Student: The target is a bacterial rubrerythrin diiron-binding domain-containing protein.

Target sequence: MEGIQTLSRLDAALISEKKTIDFFVEQAKRIKNPLGKEMLKDLTEKGRRNFRMLYRLRRRRTGRRFTASDSAGEPVFVFGDRADDFETGLSREIARALTDYDDYTILEAASSLIEKASTYFSHFSGMIKDPAEKELFRSLAGMKRENFLDIRDVEEYLKDPASWFAEKEHHGLDGA

Starting minibinder: MKEKLKEFIENSDLLEEDKEENKDAIEDFFENGDEEARDDALLLFDVFDPDAYEEFKKLLDQV

The predicted pose of the binder on its target:
């Protein structure tokens, strides 16, 4: 039971990272604003680092390779919340972005995706008993939350650049 | 063909650790007939160097 549930969580996390990487790669080609484009590229690389870590962990624990067809595995434990199924929510955000090419809408979809991932990883860490796996999912949730805040900052700039610069001068923050 | 694919991987924009994972998958495919390893090698390019994915796939499909 424990090994099967652990594998399902790792598979769901890998699926999540791949789907969000694919989204970021594709939207980075579409987004017109250079700040938004660089941020999507940065999110892509962060997602790749997470994918690599999870891929290696899964490989170490199972001795088996992860493939796209593994997405048909056992998602029940990882997606126990019926109202906000992680995979269904992820597909919905991707579909929304595909119907509108506006830079702001792309970033809104990206921030929503990241926030959902952060929430799910935080929930998984709360249910995990193994200390190393628990810390892994807490760390993933924390990184997604930081990425969410970075996306929000770029969204604020796109909405009102003058207010954005005024806020940065008062806080001494740099959006780089 | 195995060596040609490994050379393609080595010259790609993959990070060193990603190259090692991809070459391991290719070795597994050729030595053991592991079709999942073939699909995994494609997945690793799709994730880590998507610009090279189509050319890598074309080379791999010749096998």
């Amino acid at each position: 039971m424990e090994g099967i549930q652990t594998l399902s969580r790792l598979d769901a996390a890998l699926i999540s990272e791949k789907k969000t990487i694919d989204f970021f790669v594709e939207q980075a080609k579409r987004i017109k604003n250079p700040l938004g484009k660089e941020m999507l590229k940065d999110l892509t690389e962060k997602g790749r680092r997470n994918f690599r870590m999870l891929y290696r962990l899964r490989r170490r624990r199972t001795g088996r390779r992860f493939t796209a067809s593994d997405s048909a595995g056992e998602p029940v434990f990882v997606f126990g919340d019926r109202a906000d199924d992680f995979e269904t929510g992820l597909s919905r955000e991707i579909a929304r972005a595909l119907t509108d090419y506006d830079d702001y809408t792309i970033l809104e979809a990206a921030s929503s995706l990241i926030e959902k991932a952060s929430t799910y990883f935080s929930h998984f860490s709360g249910m995990i008993k193994d200390p190393a796996e628990k810390e892994l999912f807490r760390s993933l949730a924390g990184m997604k939350r930081e990425n969410f805040l970075d996306i929000r900052d770029v969204e604020e700039y796109l909405k009102d650049p003058a207010s954005w610069f005024a806020e940065k001068e008062h806080h001494g923050l740099d959006g780089a | 063909m195995k060596e040609k694919l490994k050379e393609f991987i080595e010259n790609s924009d993959l990070l060193e650790e990603d190259k090692e994972e991809n070459k391991d998958a290719i070795e597994d495919f050729f030595e053991n007939g592991d079709e999942e390893a073939r699909d995994d090698a494609l997945l690793l390019f799709d994730v880590f160097d998507p610009d090279a994915y189509e050319e890598f796939k074309k080379l791999l499909d010749q096998v």

Tutor: All structures and outcomes here come from computational predictions of the binding interface, not from measurements.

Student: Does E17R+D28L+E36Q+D46G tend to improve or spoil predicted binding?

Tutor: It spoils it badly, leaving no reliable pose. In the starting design, E17 forms salt bridges with target R52 and R56, D28 with R65, and D46 with K18, while E36 rests on T67. Stripping these acids from a positively charged site is the likely problem.

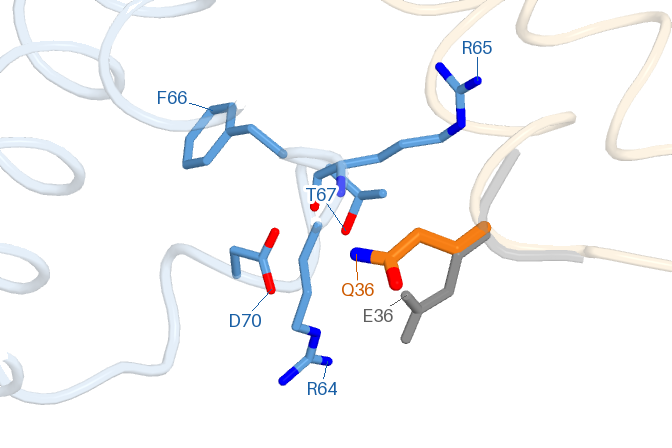
E36Q, overlaid on the earlier pose near target R64, R65 and T67, with the old side chain gray, the new one orange and target residues blue. Dashes in these pictures mark polar contacts in a single prediction; a bond that most other predictions lack is treated as absent in the text.

Student: Is L14M+E35K predicted to be a stronger or weaker binder than the baseline?

Tutor: Stronger, by prediction, so it becomes the baseline. Neither loop position 14 nor position 35 in the third helix touches the target steadily, before or after, so the contacts don't explain the gain.

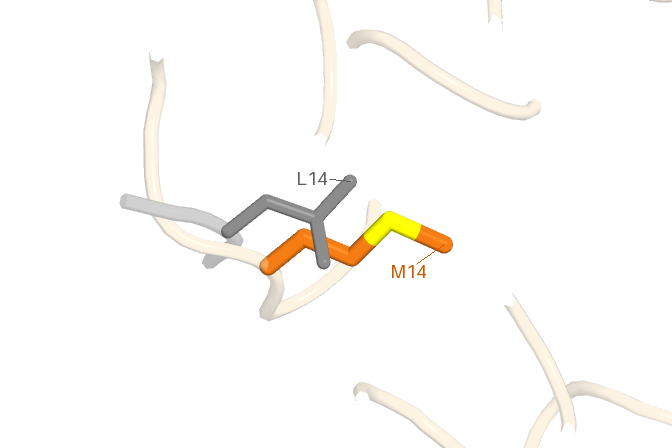
L14M, with no target residue near enough to draw.

Student: Would you anticipate E36D+D40I+L43Y+D46V binding less well?

Tutor: Yes, far weaker binding is predicted, with no dependable pose. These third-helix edits remove D40's hydrogen bond to target Y55 and salt bridge to R65, along with D46's bridge to K18. They also shorten E36, which pairs with target R64, and enlarge L43, which nestles against K18, F66, T67 and A68. Lost charge and crowding could both contribute.

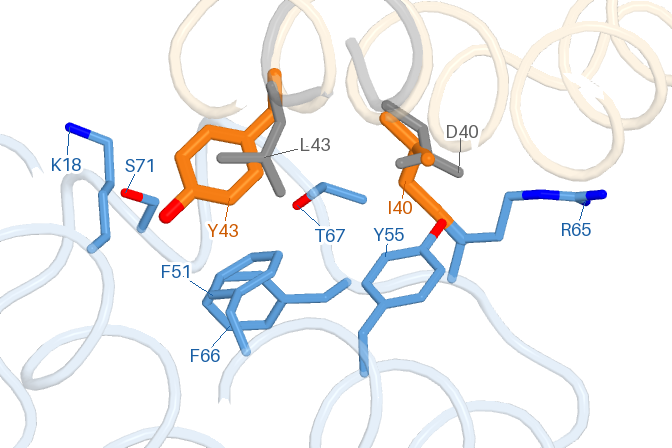
L43Y and D40I amid target K18, F51, Y55, R65 and F66.

Student: What would you expect E36Y+D40Y+L43I+V47S to do to binding?

Tutor: Probably weaken it greatly. The binder docks differently: Y36 lies against target L14, I15 and Y55, and Y40 against F51, R52 and Y55, giving up the acids' bridges to R64 and R65. I43 still packs, but S47 only grazes the target where valine sat against K18 and F51. The new aromatic contacts apparently don't compensate.

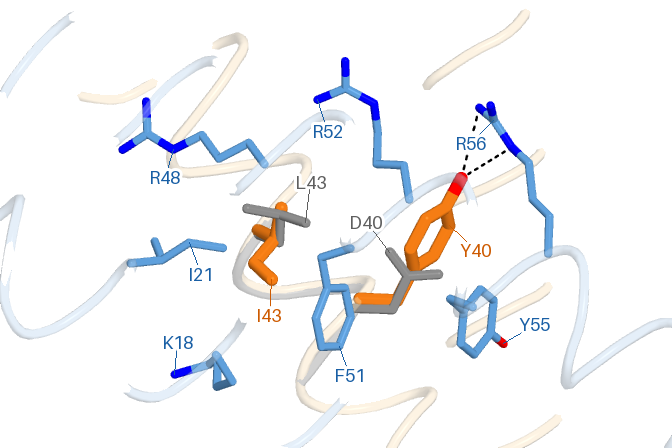
L43I and D40Y near target K18, F51, R52 and Y55, with the old binder overlaid on the new pose.

Student: By your best estimate, does D40I+F48S strengthen, weaken or preserve binding?

Tutor: Weakens it, by this estimate. I40 touches target F66 and T67 but cannot make aspartate's polar bonds to Y55 and R65. The binder's F48 covers target R48, F51 and R52, whereas serine just brushes R52. Either loss could be responsible.

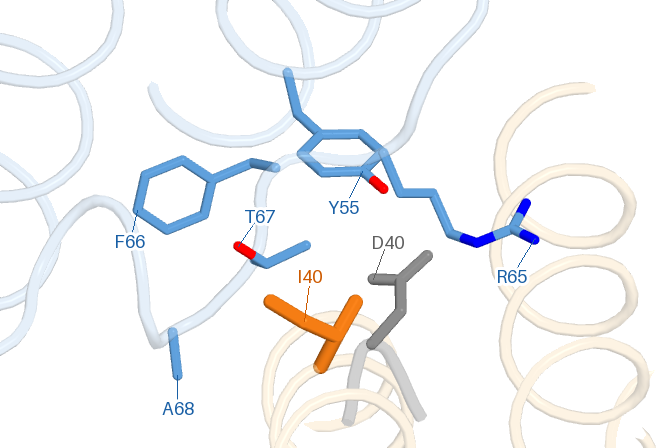
D40I beside target Y55, R65, F66 and T67.

Student: Is predicted binding gained or reduced with D18N+E21D+A25E+D46E?

Tutor: Sharply reduced. In the second helix, neutral N18 loses the salt bridge to target R52. The shorter D21 pairs with target R52 and R56 instead of R59, while E25 takes over R59 and R65, which the binder's D24 loses. E46 keeps the bridge to target K18. The acids seem mostly to trade partners rather than add any.

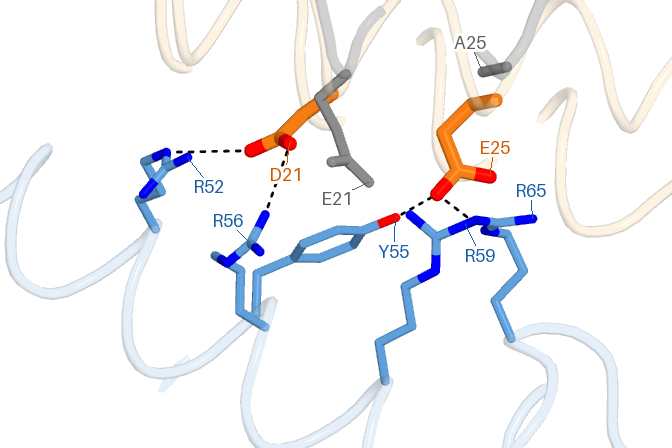
E21D and A25E facing target R52, Y55, R56, R59 and R65.

Student: Does V47M+F48D tend to help or harm binding in the model?

Tutor: It harms it considerably. M47 keeps valine's packing and adds target I21, but D48 touches only R52, leaving the target's R48 and F51. The binder's E17 and D18 also lose their bridges to R52. Even among arginines, an acid may be a poor substitute for that ring.

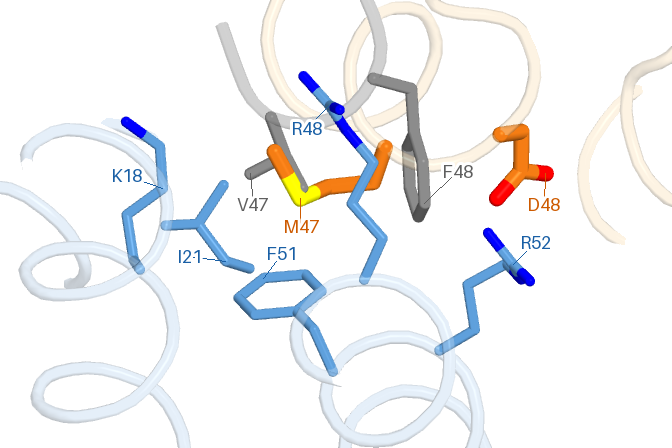
V47M and F48D against target I21, R48, F51 and R52.

Student: Is A25Q+D46Y predicted to be stronger or weaker than the baseline?

Tutor: Stronger, and it is carried forward. D46 pairs with target K18 but sits near the like-charged D22. Tyrosine packs against K18, I21 and D22 and hydrogen-bonds to D22, plausibly replacing repulsion with attraction. Q25 rests on target R65, which alanine hardly reaches. The pose also shifts, moving the binder's E17 from target R52 to R59, so credit can't be assigned to one edit.

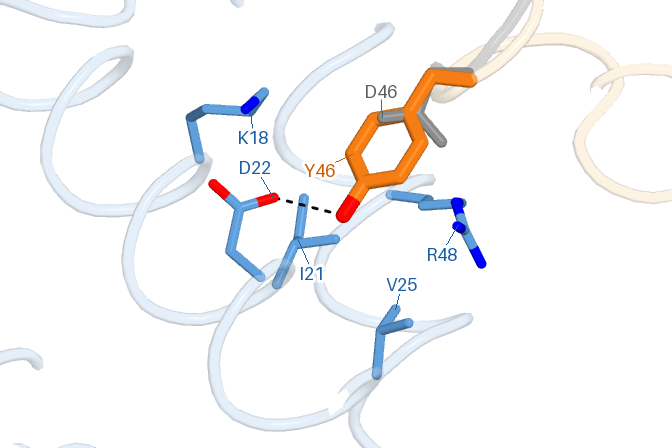
D46Y near target K18, I21 and D22, with the old binder overlaid on the new pose.

Student: Should we expect poorer binding from V47Y+F48S?

Tutor: Yes, much poorer binding is expected, and no convincing pose emerges. In this baseline, V47 sits on target F51, and F48 spans R52, Y55 and R56. Enlarging one while shrinking the other probably ruins the fit of this hydrophobic patch.

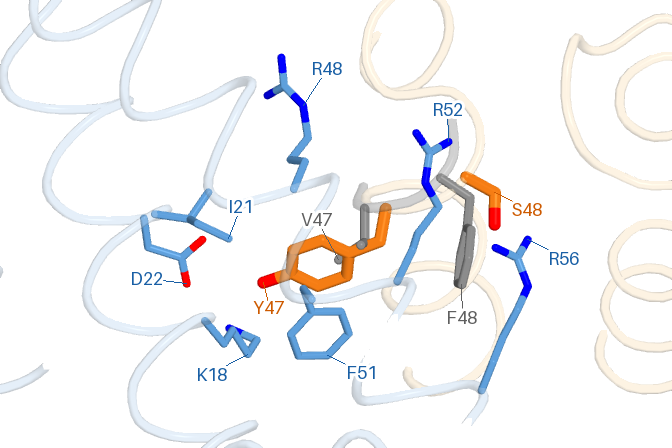
V47Y and F48S near target R48, F51, R52 and R56.

Student: What do you expect from A37V+D40H+L44P+F48L?

Tutor: Far weaker binding is predicted, with no settled placement. A37 only skims target R65, but D40 bonds to R65 and the A68 backbone, and L44 and F48 both lean on Y55. Histidine gives up the negative charge, leucine gives up the ring, and proline may disrupt the third helix.

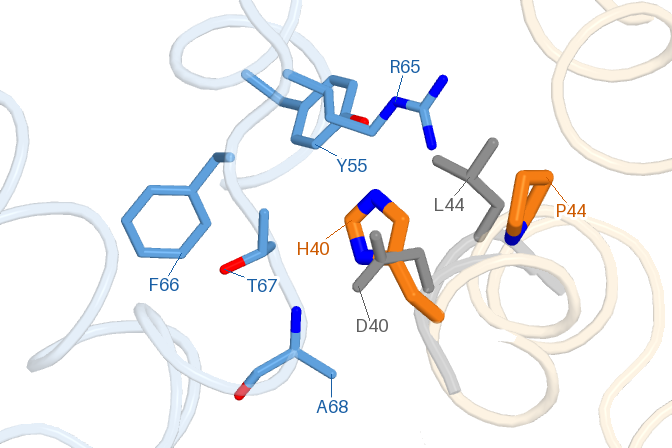
D40H and L44P, overlaid on the earlier pose near target Y55, R65 and A68.

Student: What is your estimate for E17L+F48W: strengthened, weakened or preserved?

Tutor: Greatly weakened, by this estimate. E17 bridges to target R56 and R59, while leucine finds no lasting contact. W48 keeps target R52 and Y55 but loses R56, so the larger ring adds no partners to offset the missing acid.

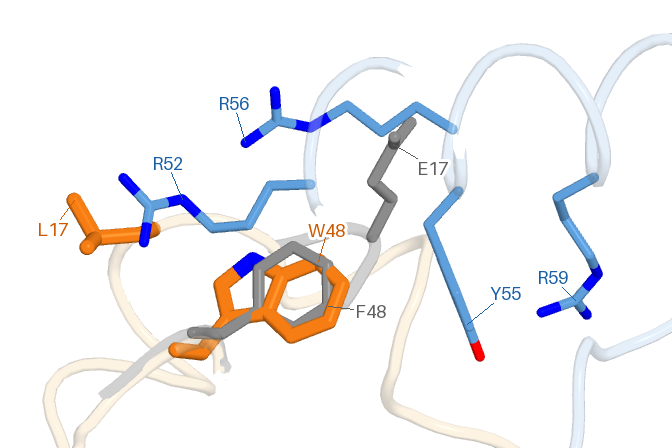
F48W and E17L by target R52, Y55, R56 and R59.

Student: Is modelled binding gained or reduced with Q25H+E36A+L43K+P50F?

Tutor: Heavily reduced. H25 and F50 keep their predecessors' contacts with target R65 and R48, and position 36 stays marginal. L43 packs on target K18, whereas K43 scarcely reaches it. Placing a positive charge beside that lysine is a plausible cause, though it isn't isolated.

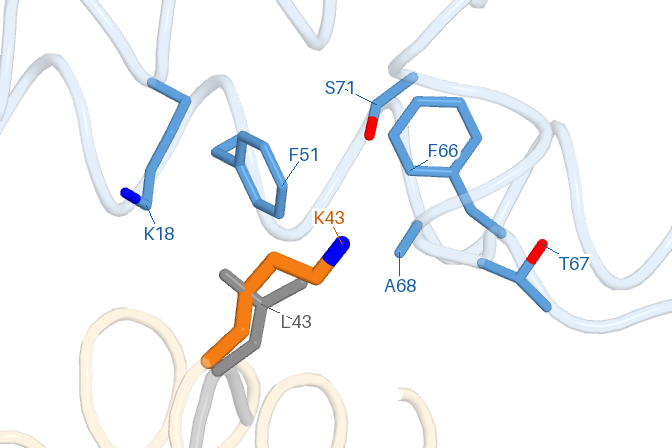
L43K near target K18, F51, F66 and T67.

Student: Does E21Q+D40L tend to improve or spoil the predicted binding?

Tutor: It spoils it severely, and the binder's position becomes uncertain. E21 hydrogen-bonds to target Y55 and pairs with R59, while D40 pairs with R65. Neither replacement can form a salt bridge, and leucine's side chain cannot hydrogen-bond either, which may explain the drop.

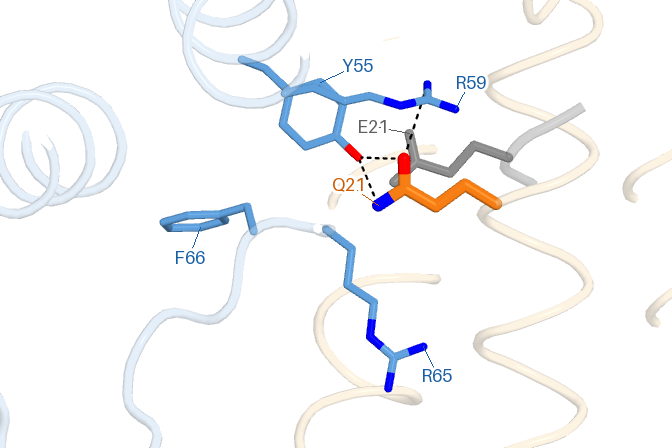
E21Q beside target Y55, R59 and R65.

Student: Is Q25A+D40S+Y46K+A52E predicted to be a stronger or weaker binder than the baseline?

Tutor: Stronger, by prediction, so it is the new baseline. S40 gives up the bridge to target R65 but hydrogen-bonds to Y55 and the F66 backbone, suggesting that a small polar group can serve without a charge. A25 still touches target R65, and position 52 has no steady contact. The pose shifts, returning the binder's E17 and D18 to target R52. K46 loses tyrosine's contacts and sits near the like-charged target K18, so its own contacts don't explain the gain.

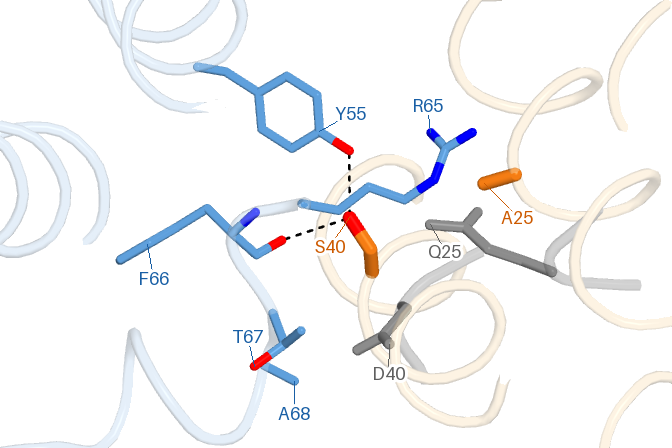
D40S and Q25A near target Y55, R65, F66 and T67.

Student: Is L15F+E17A+D18G+E36M expected to bind less well than the baseline?

Tutor: Yes, much weaker binding is predicted, without a trustworthy pose. Loop residue L15 hardly meets the target, but E17 pairs with target R52 and R56, D18 with R52, and E36 with R64. Removing those acids probably loosens both ends of the interface.

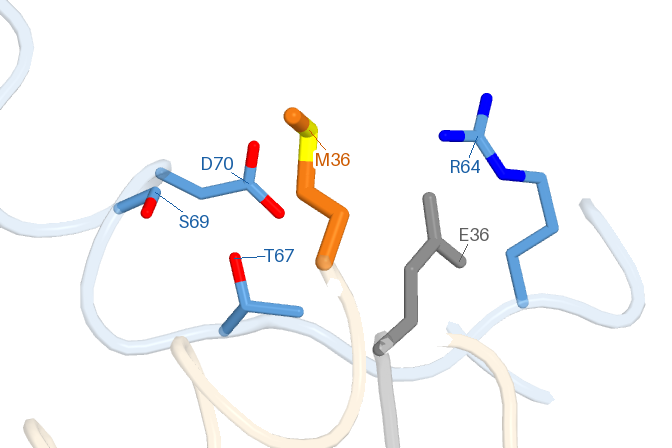
E36M, overlaid on the earlier pose near target R64, T67 and S69.

Student: What would you expect D18Q+D39T to do?

Tutor: It is expected to weaken binding a great deal. Q18 touches target R52 without aspartate's salt bridge. T39 still packs on target T67 and A68 but lacks D39's hydrogen bonds to the A68 backbone and S69. New packing against target P75 apparently can't replace these polar links.

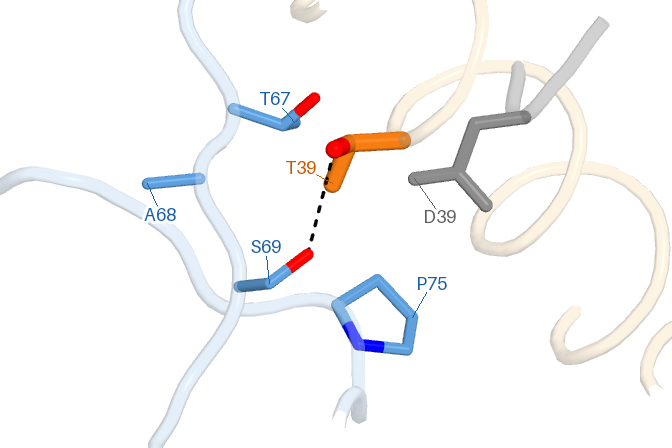
D39T beside target T67, A68, S69 and P75.

Student: Which design is best overall, and what does this target want?

Tutor: The best carries L14M+E35K+D40S+D46K+A52E, with position 25 back to alanine. It is predicted to bind far better than the start, with a confidently modelled interface.

Final sequence: MKEKLKEFIENSDMLEEDKEENKDAIEDFFENGDKEARDSALLLFKVFDPDEYEEFKKLLDQV

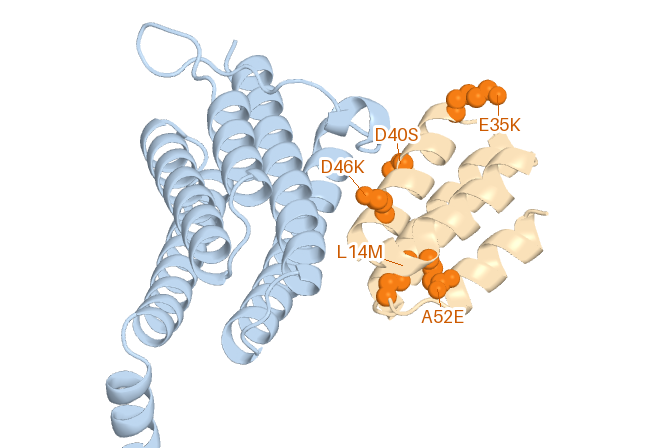
The final complex, with the target pale blue, the binder pale orange and side chains that differ from the start as orange spheres.

Tutor: The predictions favor acids along the binder's second helix: E17 and D18 facing target R52 and R56, and E21, D24 and D28 facing R59 and R65. On the third helix, E36 pairs with target R64 and D39 hydrogen-bonds to A68 and S69. Beside them, hydrophobic L43, L44, V47 and F48 cover the patch around target F51 and Y55.

Position 40 appears to need a small hydrogen-bonding side chain, serine or aspartate. Position 46 is more permissive, with both tyrosine and lysine appearing in improved designs. Since the edits come in groups, these preferences are inferences. The predictions favor keeping the arginine-facing acids charged, and avoiding bulky or greasy groups at 40, a positive charge at 43, proline within the third helix, and replacement of V47 or F48.